Target, a STAS domain-containing protein from Stutzerimonas: MSEVNKRTCVPLEGPLTIYTAADSKAALLPLIQPELELEFDLTLVDEVDCAGLQLLILAGREAKRLGGQLILTHHSPAVIAALELSGLGSVLGNPSANGQLAGEAS

Starting binder, a nanobody: QVQLQESGGGLVQAGGSLRLSCAASGNTSIIGAMGWYRQAPGKEREFVAAITRGGFKLYADSVKGRFTISRDNAKNTVYLQMNSLKPEDTAVYYCASTELGYWGQGTQVTVSS

Predicted starting complex, target first:
Amino acid sequence: MSEVNKRTCVPLEGPLTIYTAADSKAALLPLIQPELELEFDLTLVDEVDCAGLQLLILAGREAKRLGGQLILTHHSPAVIAALELSGLGSVLGNPSANGQLAGEAS
Amino acid sequence: QVQLQESGGGLVQAGGSLRLSCAASGNTSIIGAMGWYRQAPGKEREFVAAITRGGFKLYADSVKGRFTISRDNAKNTVYLQMNSLKPEDTAVYYCASTELGYWGQGTQVTVSS
């Protein structure tokens, strides 16, 4: 464990879908910084598809690569349903040991 | 090319409100996400809020519930409604299209106690 990590919470709002994914990636990636514990509050994310979930998973992997962590909180019903239908909670060939977003599927 | 022009800054008492505008001009069809950053004297520039064309929004936690970002795609303009302002919100506010690297010149917001 490195020294004390910064913790930042970013409330997200609205649709996180294939139609918004490129713009959303461009808005979210600059927030991922070295050794940062980044929290995305999903309370107001009201529409999610497979592309939206993949973006969250990639953001989590990028945060870990930089020595930090992505934490997802307050999963909305839309997010929960999308995770159940998509199977995208699994990590292809690299299961998470930390109980993060990835590595969940069977 | 794209030009970003901020307006609406000024001096306001704590607890007050301001509305910032950012008008984009030029080749605006290439603009996706737009947002606001701020920089106080002696501090690093920090994220405030962003909005995509489709209405996906993000906020810094420090402004949650007080600031609202919105967008008029027909006018290529993004707004930041700032309510319940605090002295800590004092900064130069910059409009940006982060995916393209375009930044406005900034507008000063000063909140007196």
């Amino acid at each position: 464990m490195s020294e004390v990590n910064k913790r930042t919470c970013v409330p997200l709002e609205g649709p996180l879908t294939i139609y918004t994914a490129a713009d959303s990636k461009a808005a979210l990636l600059p927030l991922i910084q070295p050794e940062l514990e980044l929290e995305f509050d999903l309370t107001l994310v009201d529409e999610v598809d497979c592309a939206g979930l993949q973006l969250l998973i990639l953001a989590g992997r990028e945060a870990k690569r930089l020595g930090g962590q992505l934490i997802l909180t307050h999963h909305s019903p839309a997010v929960i349903a999308a995770l159940e239908l998509s199977g995208l909670g699994s990590v292809l060939g690299n299961p998470s040991a930390n109980g993060q977003l990835a590595g969940e599927a069977s | 090319q794209v030009q970003l022009q901020e307006s609406g800054g000024g001096l306001v008492q704590a607890g007050g409100s301001l509305r910032l505008s950012c008008a984009a001009s030029g080749n605006t069809s290439i603009i996706g996400a737009m947002g606001w950053y701020r920089q106080a004297p002696g501090k690093e520039r920090e994220f405030v809020a962003a909005i995509t064309r489709g209405g996906f929004k993000l906020y810094a936690d420090s402004v949650k519930g007080r600031f609202t970002i919105s967008r008029d795609n027909a006018k290529n303009t993004v707004y930041l409604q700032m309510n319940s302002l605090k002295p800590e919100d004092t900064a130069v506010y910059y409009c940006a299209s982060t995916e393209l690297g375009y930044w406005g010149q900034g507008t000063q917001v000063t909140v007196s106690s």

Residues are numbered sequentially along each chain as shown. All structures and binding effects described here come from computation; none has been measured, and whether any of these designs really binds is unknown.

The site on the target combines a strand, a loop and a helix. Target residues C9 to E13 form the strand edge, G14 to L16 lie in the loop that follows, and D23 to L31 belong to the helical part. The binder reaches them mostly through CDR2. Its F56 sits among target L12, E13, P15, L16, S24 and L28, while L58 covers L12, A27 and L28. K57 faces target E13 with an opposite charge, and the backbones of Y59 and D61 pair with those of P11 and C9. Elsewhere, binder R53 forms a salt bridge with target D23, K64 forms one with D41, and F47 rests on L31. CDR3 contributes E99, which touches target A26 but lies close to the like-charged D23.

Each variant below is compared with the parent sequence, meaning the best design so far.

### Variant 1: F56H

The edit replaces the CDR2 phenylalanine at position 56 with histidine. It is predicted to be very harmful, so the parent sequence stays as it was.

In the parent, F56 touches both greasy target residues, such as L12, L16 and L28, and more polar ones, E13 and S24. The model gives no reliable placement for H56. Histidine is still aromatic but smaller and more polar, which probably suits this largely hydrophobic pocket less well.

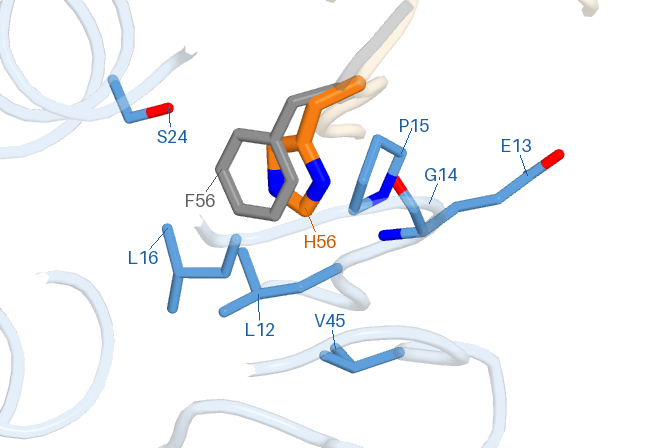
The F56H edit near target L12, L16 and L28, with the old side chain in gray, the new one in orange and the target's residues in blue. In every panel, a dashed line is a polar contact in that particular model; the text follows the consensus of the predictions, so the two can differ.

### Variant 2: Y59P

Here the tyrosine at position 59, near the end of CDR2, becomes proline. Predicted binding is greatly reduced, and the edit is not kept.

The parent's Y59 meets target P11 through a hydrogen bond between the two backbones, not through its side chain. The variant has no dependable modelled interface to compare. Proline has a rigid backbone with less capacity for hydrogen bonding, so loss of this pairing is a likely reason.

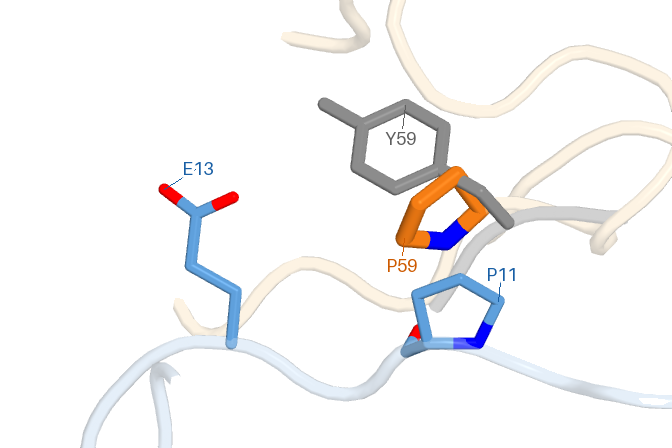
The Y59P edit laid onto the parent's pose, beside target P11 and E13.

### Variant 3: T52I + G54S + E99R

Two edits fall in CDR2 and one in CDR3: T52 becomes isoleucine, G54 becomes serine and E99 becomes arginine. Together they are computed to be strongly unfavorable, and the parent sequence is unchanged.

In the parent, T52 touches target D23 and S24, G54 only grazes P15 and T20, and E99 rests on A26 with its negative charge near that of D23. On charge alone, E99R looks attractive, since arginine would oppose D23. The prediction does not bear that out for the group. With three edits made at once and no trustworthy pose, the fault cannot be assigned to any one of them.

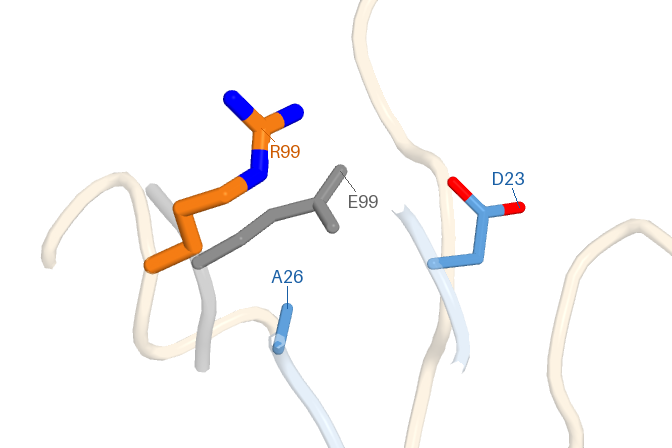
The E99R edit laid onto the parent's pose, near target D23 and A26.

### Variant 4: G32R + R53K + G54I

This variant places arginine at G32 in CDR1, and in CDR2 changes R53 to lysine and G54 to isoleucine. The combination is predicted to be very harmful and is set aside.

The parent's R53 holds target D23 twice, by a salt bridge and by a hydrogen bond from its own backbone. G32 lies at the margin of D23, and G54 makes slight contact with P15 and T20. Lysine keeps the positive charge at position 53, so charge loss does not explain the result. The two glycines both gain bulky side chains, which may crowd the interface, but the edits are not separated here.

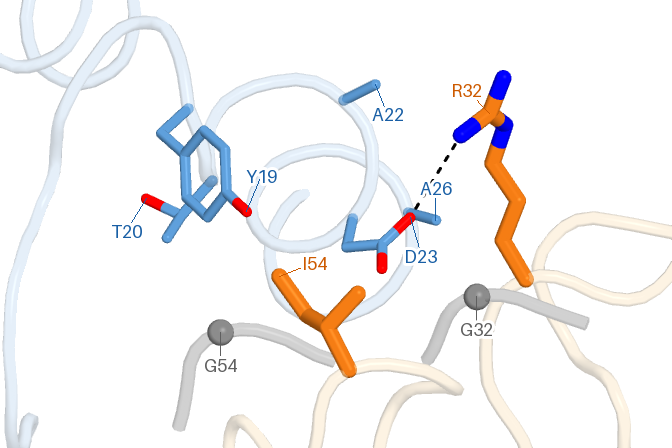
The G32R and G54I edits near target T20, D23 and A26.

### Variant 5: A33Y + T52A + L58F

Now A33 in CDR1 becomes tyrosine, while in CDR2 T52 shrinks to alanine and L58 becomes phenylalanine. Predicted binding is again greatly reduced, leaving the parent sequence in place.

A33 and T52 both touch target D23 in the parent, T52 also reaches S24, and L58 covers L12, A27 and L28. The variant's own contacts cannot be read with confidence. Two side chains grow and one shrinks, so a poorer fit is plausible, though which edit matters most remains open.

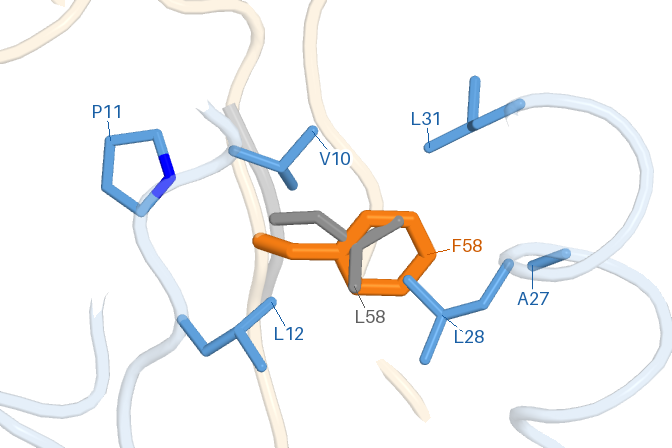
The L58F edit near target L12, A27 and L28.

### Variant 6: F56N + K57V + T98Y

Two neighbors in CDR2 change, F56 to asparagine and K57 to valine, along with T98 to tyrosine in CDR3. The set is computed to be strongly unfavorable, and none of it is carried forward.

F56 fills the pocket around target L12, L16 and L28, and K57 pairs with E13 through both its backbone and its charge. T98 makes only a marginal contact with A26. Asparagine is polar and valine is uncharged, so the variant gives up an aromatic side chain and a charge match together. Either loss could contribute, and the share due to T98Y is unknown.

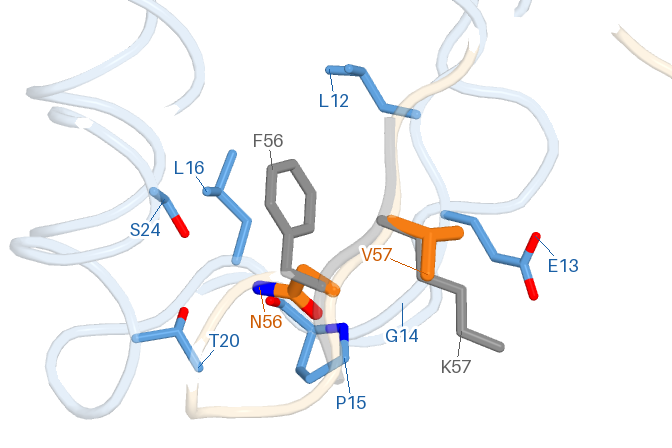
The F56N and K57V edits laid onto the parent's pose, near target L12, E13 and L16.

### Variant 7: F56S

A single edit puts serine at position 56. It is predicted to be very harmful, and phenylalanine remains in the parent sequence.

The comparison is direct: the parent's broad contact with target L12, E13, P15, L16, S24 and L28 depends on F56, and no confident arrangement replaces it. Serine is small and polar, so it probably cannot fill the same hydrophobic space.

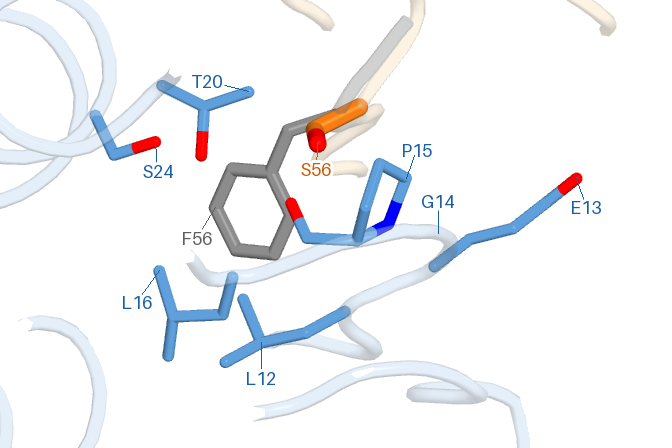
The F56S edit laid onto the parent's pose, among target L12, P15 and L16.

### Variant 8: G32K

Glycine 32 in CDR1 becomes lysine, with nothing else altered. Predicted binding is plainly improved, and K32 enters the parent sequence.

G32 makes only slight contact with target D23, whereas K32 lies against both D23 and A26. Its positive charge suits the negative D23, a likely source of the gain, although no salt bridge is modelled. Nearby contacts shift too: binder A33 moves from D23 to A27, and F56 adds a contact with G14.

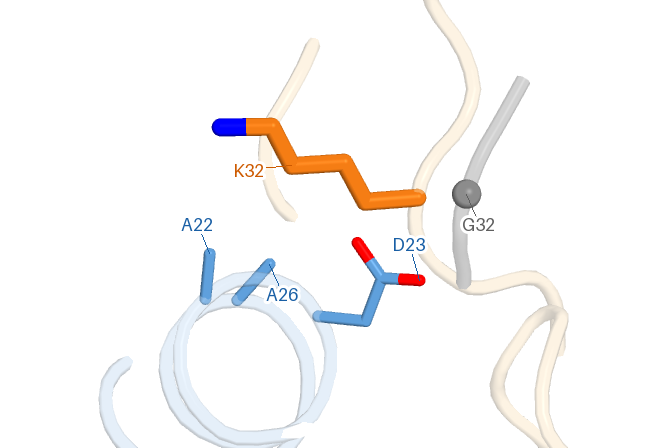
The G32K edit beside target D23 and A26.

### Variant 9: F56K

With K32 in place, lysine is tried at position 56. The edit is computed to be strongly unfavorable, so the parent sequence keeps F56.

F56 now touches target G14 as well as L12, E13, P15, L16, S24 and L28. Lysine could in principle attract the negative E13, but no secure pose supports such a contact. A charged side chain is probably a poor replacement for an aromatic one beside so many hydrophobic residues.

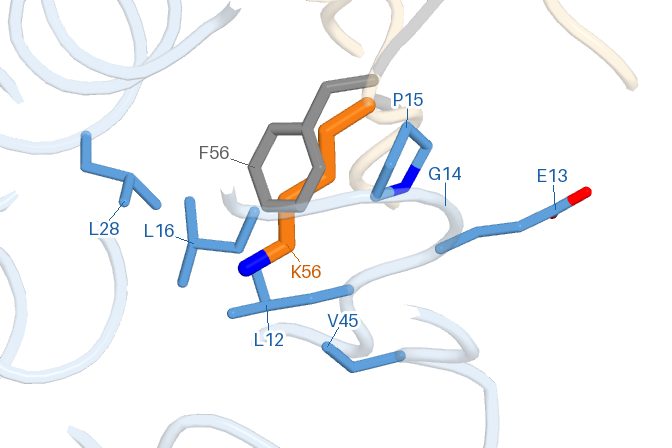
The F56K edit laid onto the parent's pose, near target L12, E13 and L28.

### Variant 10: K32Y

The recently introduced K32 becomes tyrosine. Predicted binding is greatly reduced, and lysine stays.

In the parent, K32 rests against target D23 and A26. Tyrosine is large enough to make contacts of its own, but it carries no positive charge to match D23, which may be why it does not serve here. The model offers no settled position for Y32.

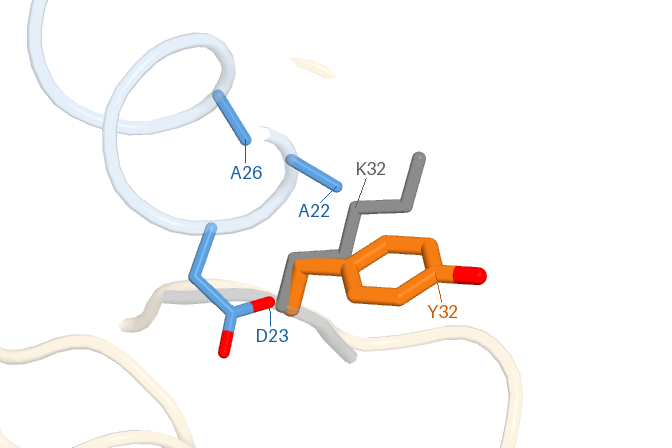
The K32Y edit near target A22, D23 and A26.

### Variant 11: L58A

In CDR2, leucine 58 is cut back to alanine. The edit is predicted to be helpful, by a plain margin, and A58 joins the parent sequence.

This result runs against simple contact counting. L58 covers target V10, L12, A27 and L28, while A58 only grazes V10, P11, L12 and L28. F56 also gives up its contact with P15, and the one gain is A33 touching A26. The listed contacts do not explain the improvement; relief of crowding by the smaller side chain is possible, but not shown.

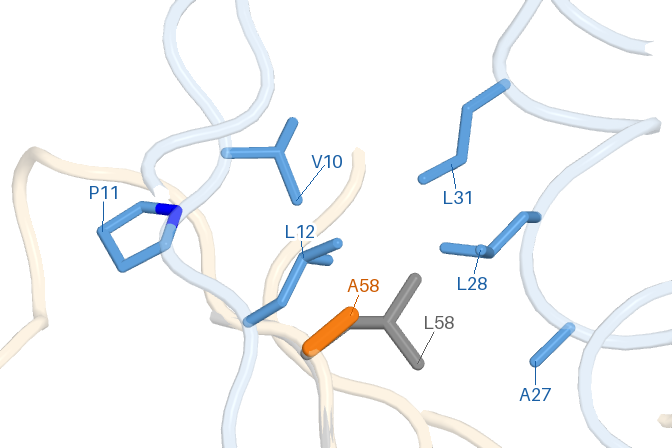
The L58A edit near target V10, L12, A27 and L28.

### Variant 12: G101E

Glycine 101 in CDR3 becomes glutamate. Predicted binding is essentially unchanged, and the parent sequence is kept.

Neither G101 nor E101 makes steady contact with the target. The added negative charge therefore has no clear partner or opponent across the interface, consistent with the neutral result.

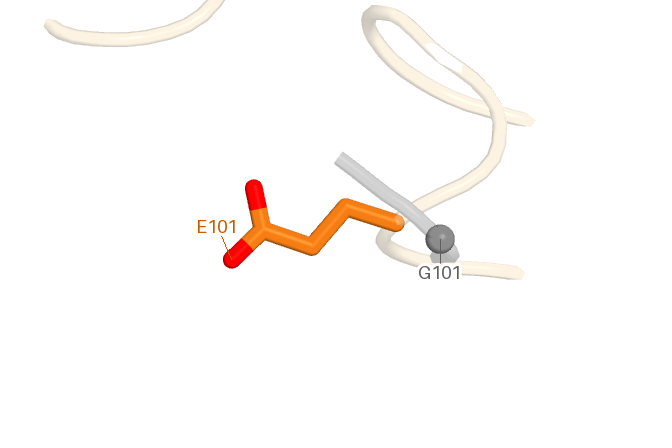
The G101E edit in CDR3, with no target residue close enough to be drawn.

### Variant 13: K57N + T98I + E99L

Position 57 in CDR2 changes to asparagine, and in CDR3 T98 becomes isoleucine and E99 becomes leucine. The trio is computed to be strongly unfavorable and is not adopted.

The parent's K57 bonds to target E13 through its backbone and forms a salt bridge with it. T98 touches P30, and E99 touches A26. Asparagine has no charge to offer E13, a plausible part of the loss. Removing the negative E99 from the neighborhood of D23 does not rescue the group, but its separate effect cannot be told.

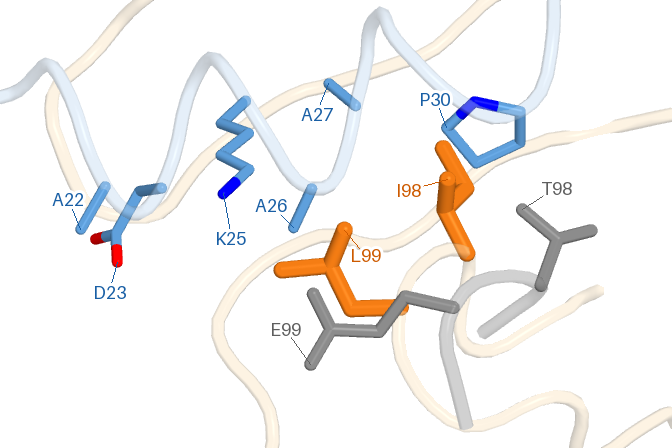
The T98I and E99L edits laid onto the parent's pose, near target D23, A26 and P30.

### Variant 14: S29F + T52I + Y59S

One edit lies in CDR1, S29 to phenylalanine, and two in CDR2, T52 to isoleucine and Y59 to serine. Together they are predicted to be very helpful, and all three are carried forward.

The clearest change is at position 52: T52 touches only target D23, while I52 reaches T20, D23 and S24. Its larger side chain may therefore help. S59 keeps the backbone bond to P11, showing that this pairing does not need tyrosine. F29, like S29, has no steady target contact, and F56 loses its touch on G14. The gain belongs to the trio, since no edit is tested alone.

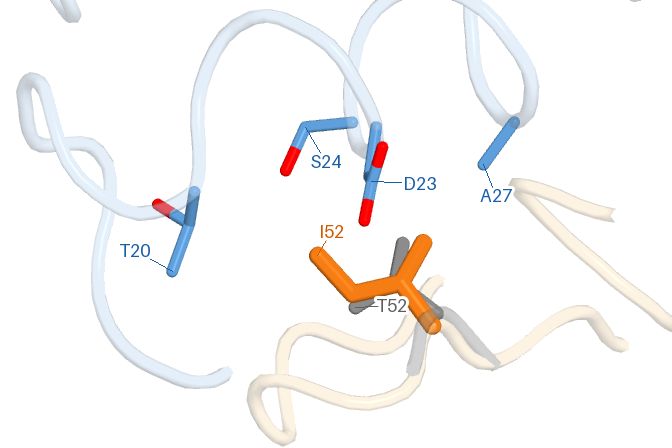
The T52I edit near target T20, D23 and S24.

### Variant 15: I52T + G55R + S59N

All three edits are in CDR2: I52 returns to threonine, G55 becomes arginine and S59 becomes asparagine. Predicted binding is plainly reduced, so the parent sequence retains I52, G55 and S59.

T52 keeps D23 but loses target T20 and S24. Meanwhile R55, where glycine had only grazed E13 and P15, rests on P15 and forms salt bridges with D46 and E47. N59 preserves the backbone bond to P11. There are other gains as well: K32 touches A22, R53 forms a salt bridge with D23, and F56 regains P15. These additions evidently do not offset the cost in the prediction; the smaller contact at position 52 may be part of it, but the edits are not isolated.

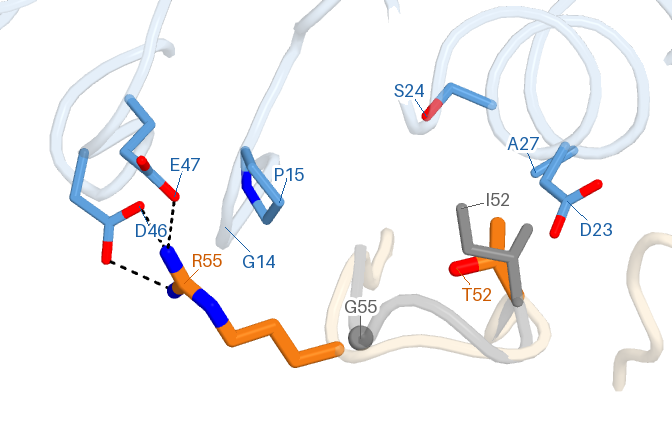
The I52T and G55R edits near target P15, D23, D46 and E47.

### Variant 16: I30S

Isoleucine 30 in CDR1 becomes serine. The edit is predicted to be harmless, with no meaningful gain, and I30 is retained.

Neither side chain has steady contact with the target. Exchanging a greasy residue for a small polar one therefore changes little at the interface itself.

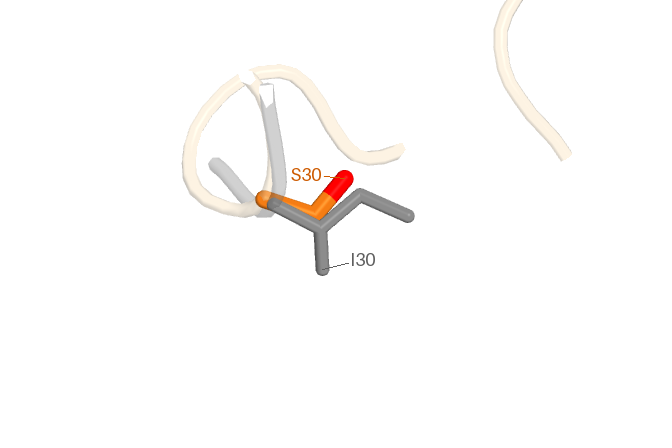
The I30S edit in CDR1, with no target residue close enough to be drawn.

### Variant 17: K57S

Serine replaces lysine at position 57, this time as a single edit. It is predicted to be very harmful, and K57 stays.

In this parent, K57 bonds to target E13 through its backbone and lies against it, though the salt bridge seen earlier is no longer listed. Serine is shorter and uncharged. The large loss suggests that the lysine side chain matters here, beyond the backbone bond alone, and the variant yields no clear pose that would say more.

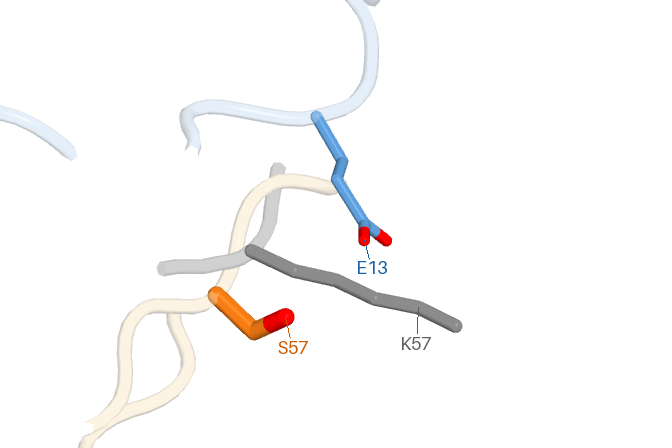
The K57S edit beside target E13.

### What this target wants from a binder

The best design overall is the parent sequence left after the last variant. It carries S29F, G32K, T52I, L58A and Y59S, and its predicted binding is far better than that of the starting design.

Final binder: QVQLQESGGGLVQAGGSLRLSCAASGNTFIIKAMGWYRQAPGKEREFVAAIIRGGFKASADSVKGRFTISRDNAKNTVYLQMNSLKPEDTAVYYCASTELGYWGQGTQVTVSS

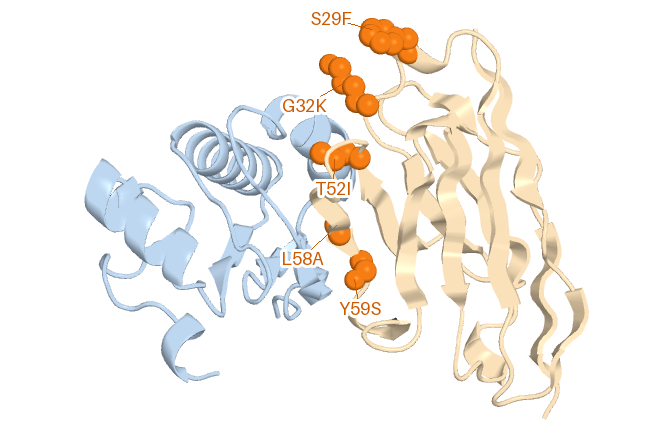
The whole final complex, with the target in pale blue, the binder in pale orange and the side chains that differ from the start as orange spheres.

The predictions favor a large aromatic side chain at position 56, set among target L12, L16, S24 and L28. Histidine, serine and lysine each fail there alone, and asparagine fails within a group. Position 57 favors lysine beside target E13: serine fails alone, while valine and asparagine appear only in failing groups.

At position 32, lysine near D23 is preferred to glycine or tyrosine. Arginine there was tried only in a losing combination, so it is not ruled out. Position 58 favors small alanine over leucine, for reasons the contacts leave unclear.

Position 59 serves through its backbone bond to P11. Proline is best avoided, whereas serine and asparagine both keep the bond. At position 52, isoleucine belongs to the best design and touches T20, D23 and S24, but it also appears in an early losing group, so its benefit is tentative.

E99 is best left alone for now, since both groups that change it lose, though neither isolates it. Positions 30 and 101, away from the target, tolerate the single edits tried. Finally, new salt bridges are no guarantee: the variant with R55 gains two and is still predicted to bind less well.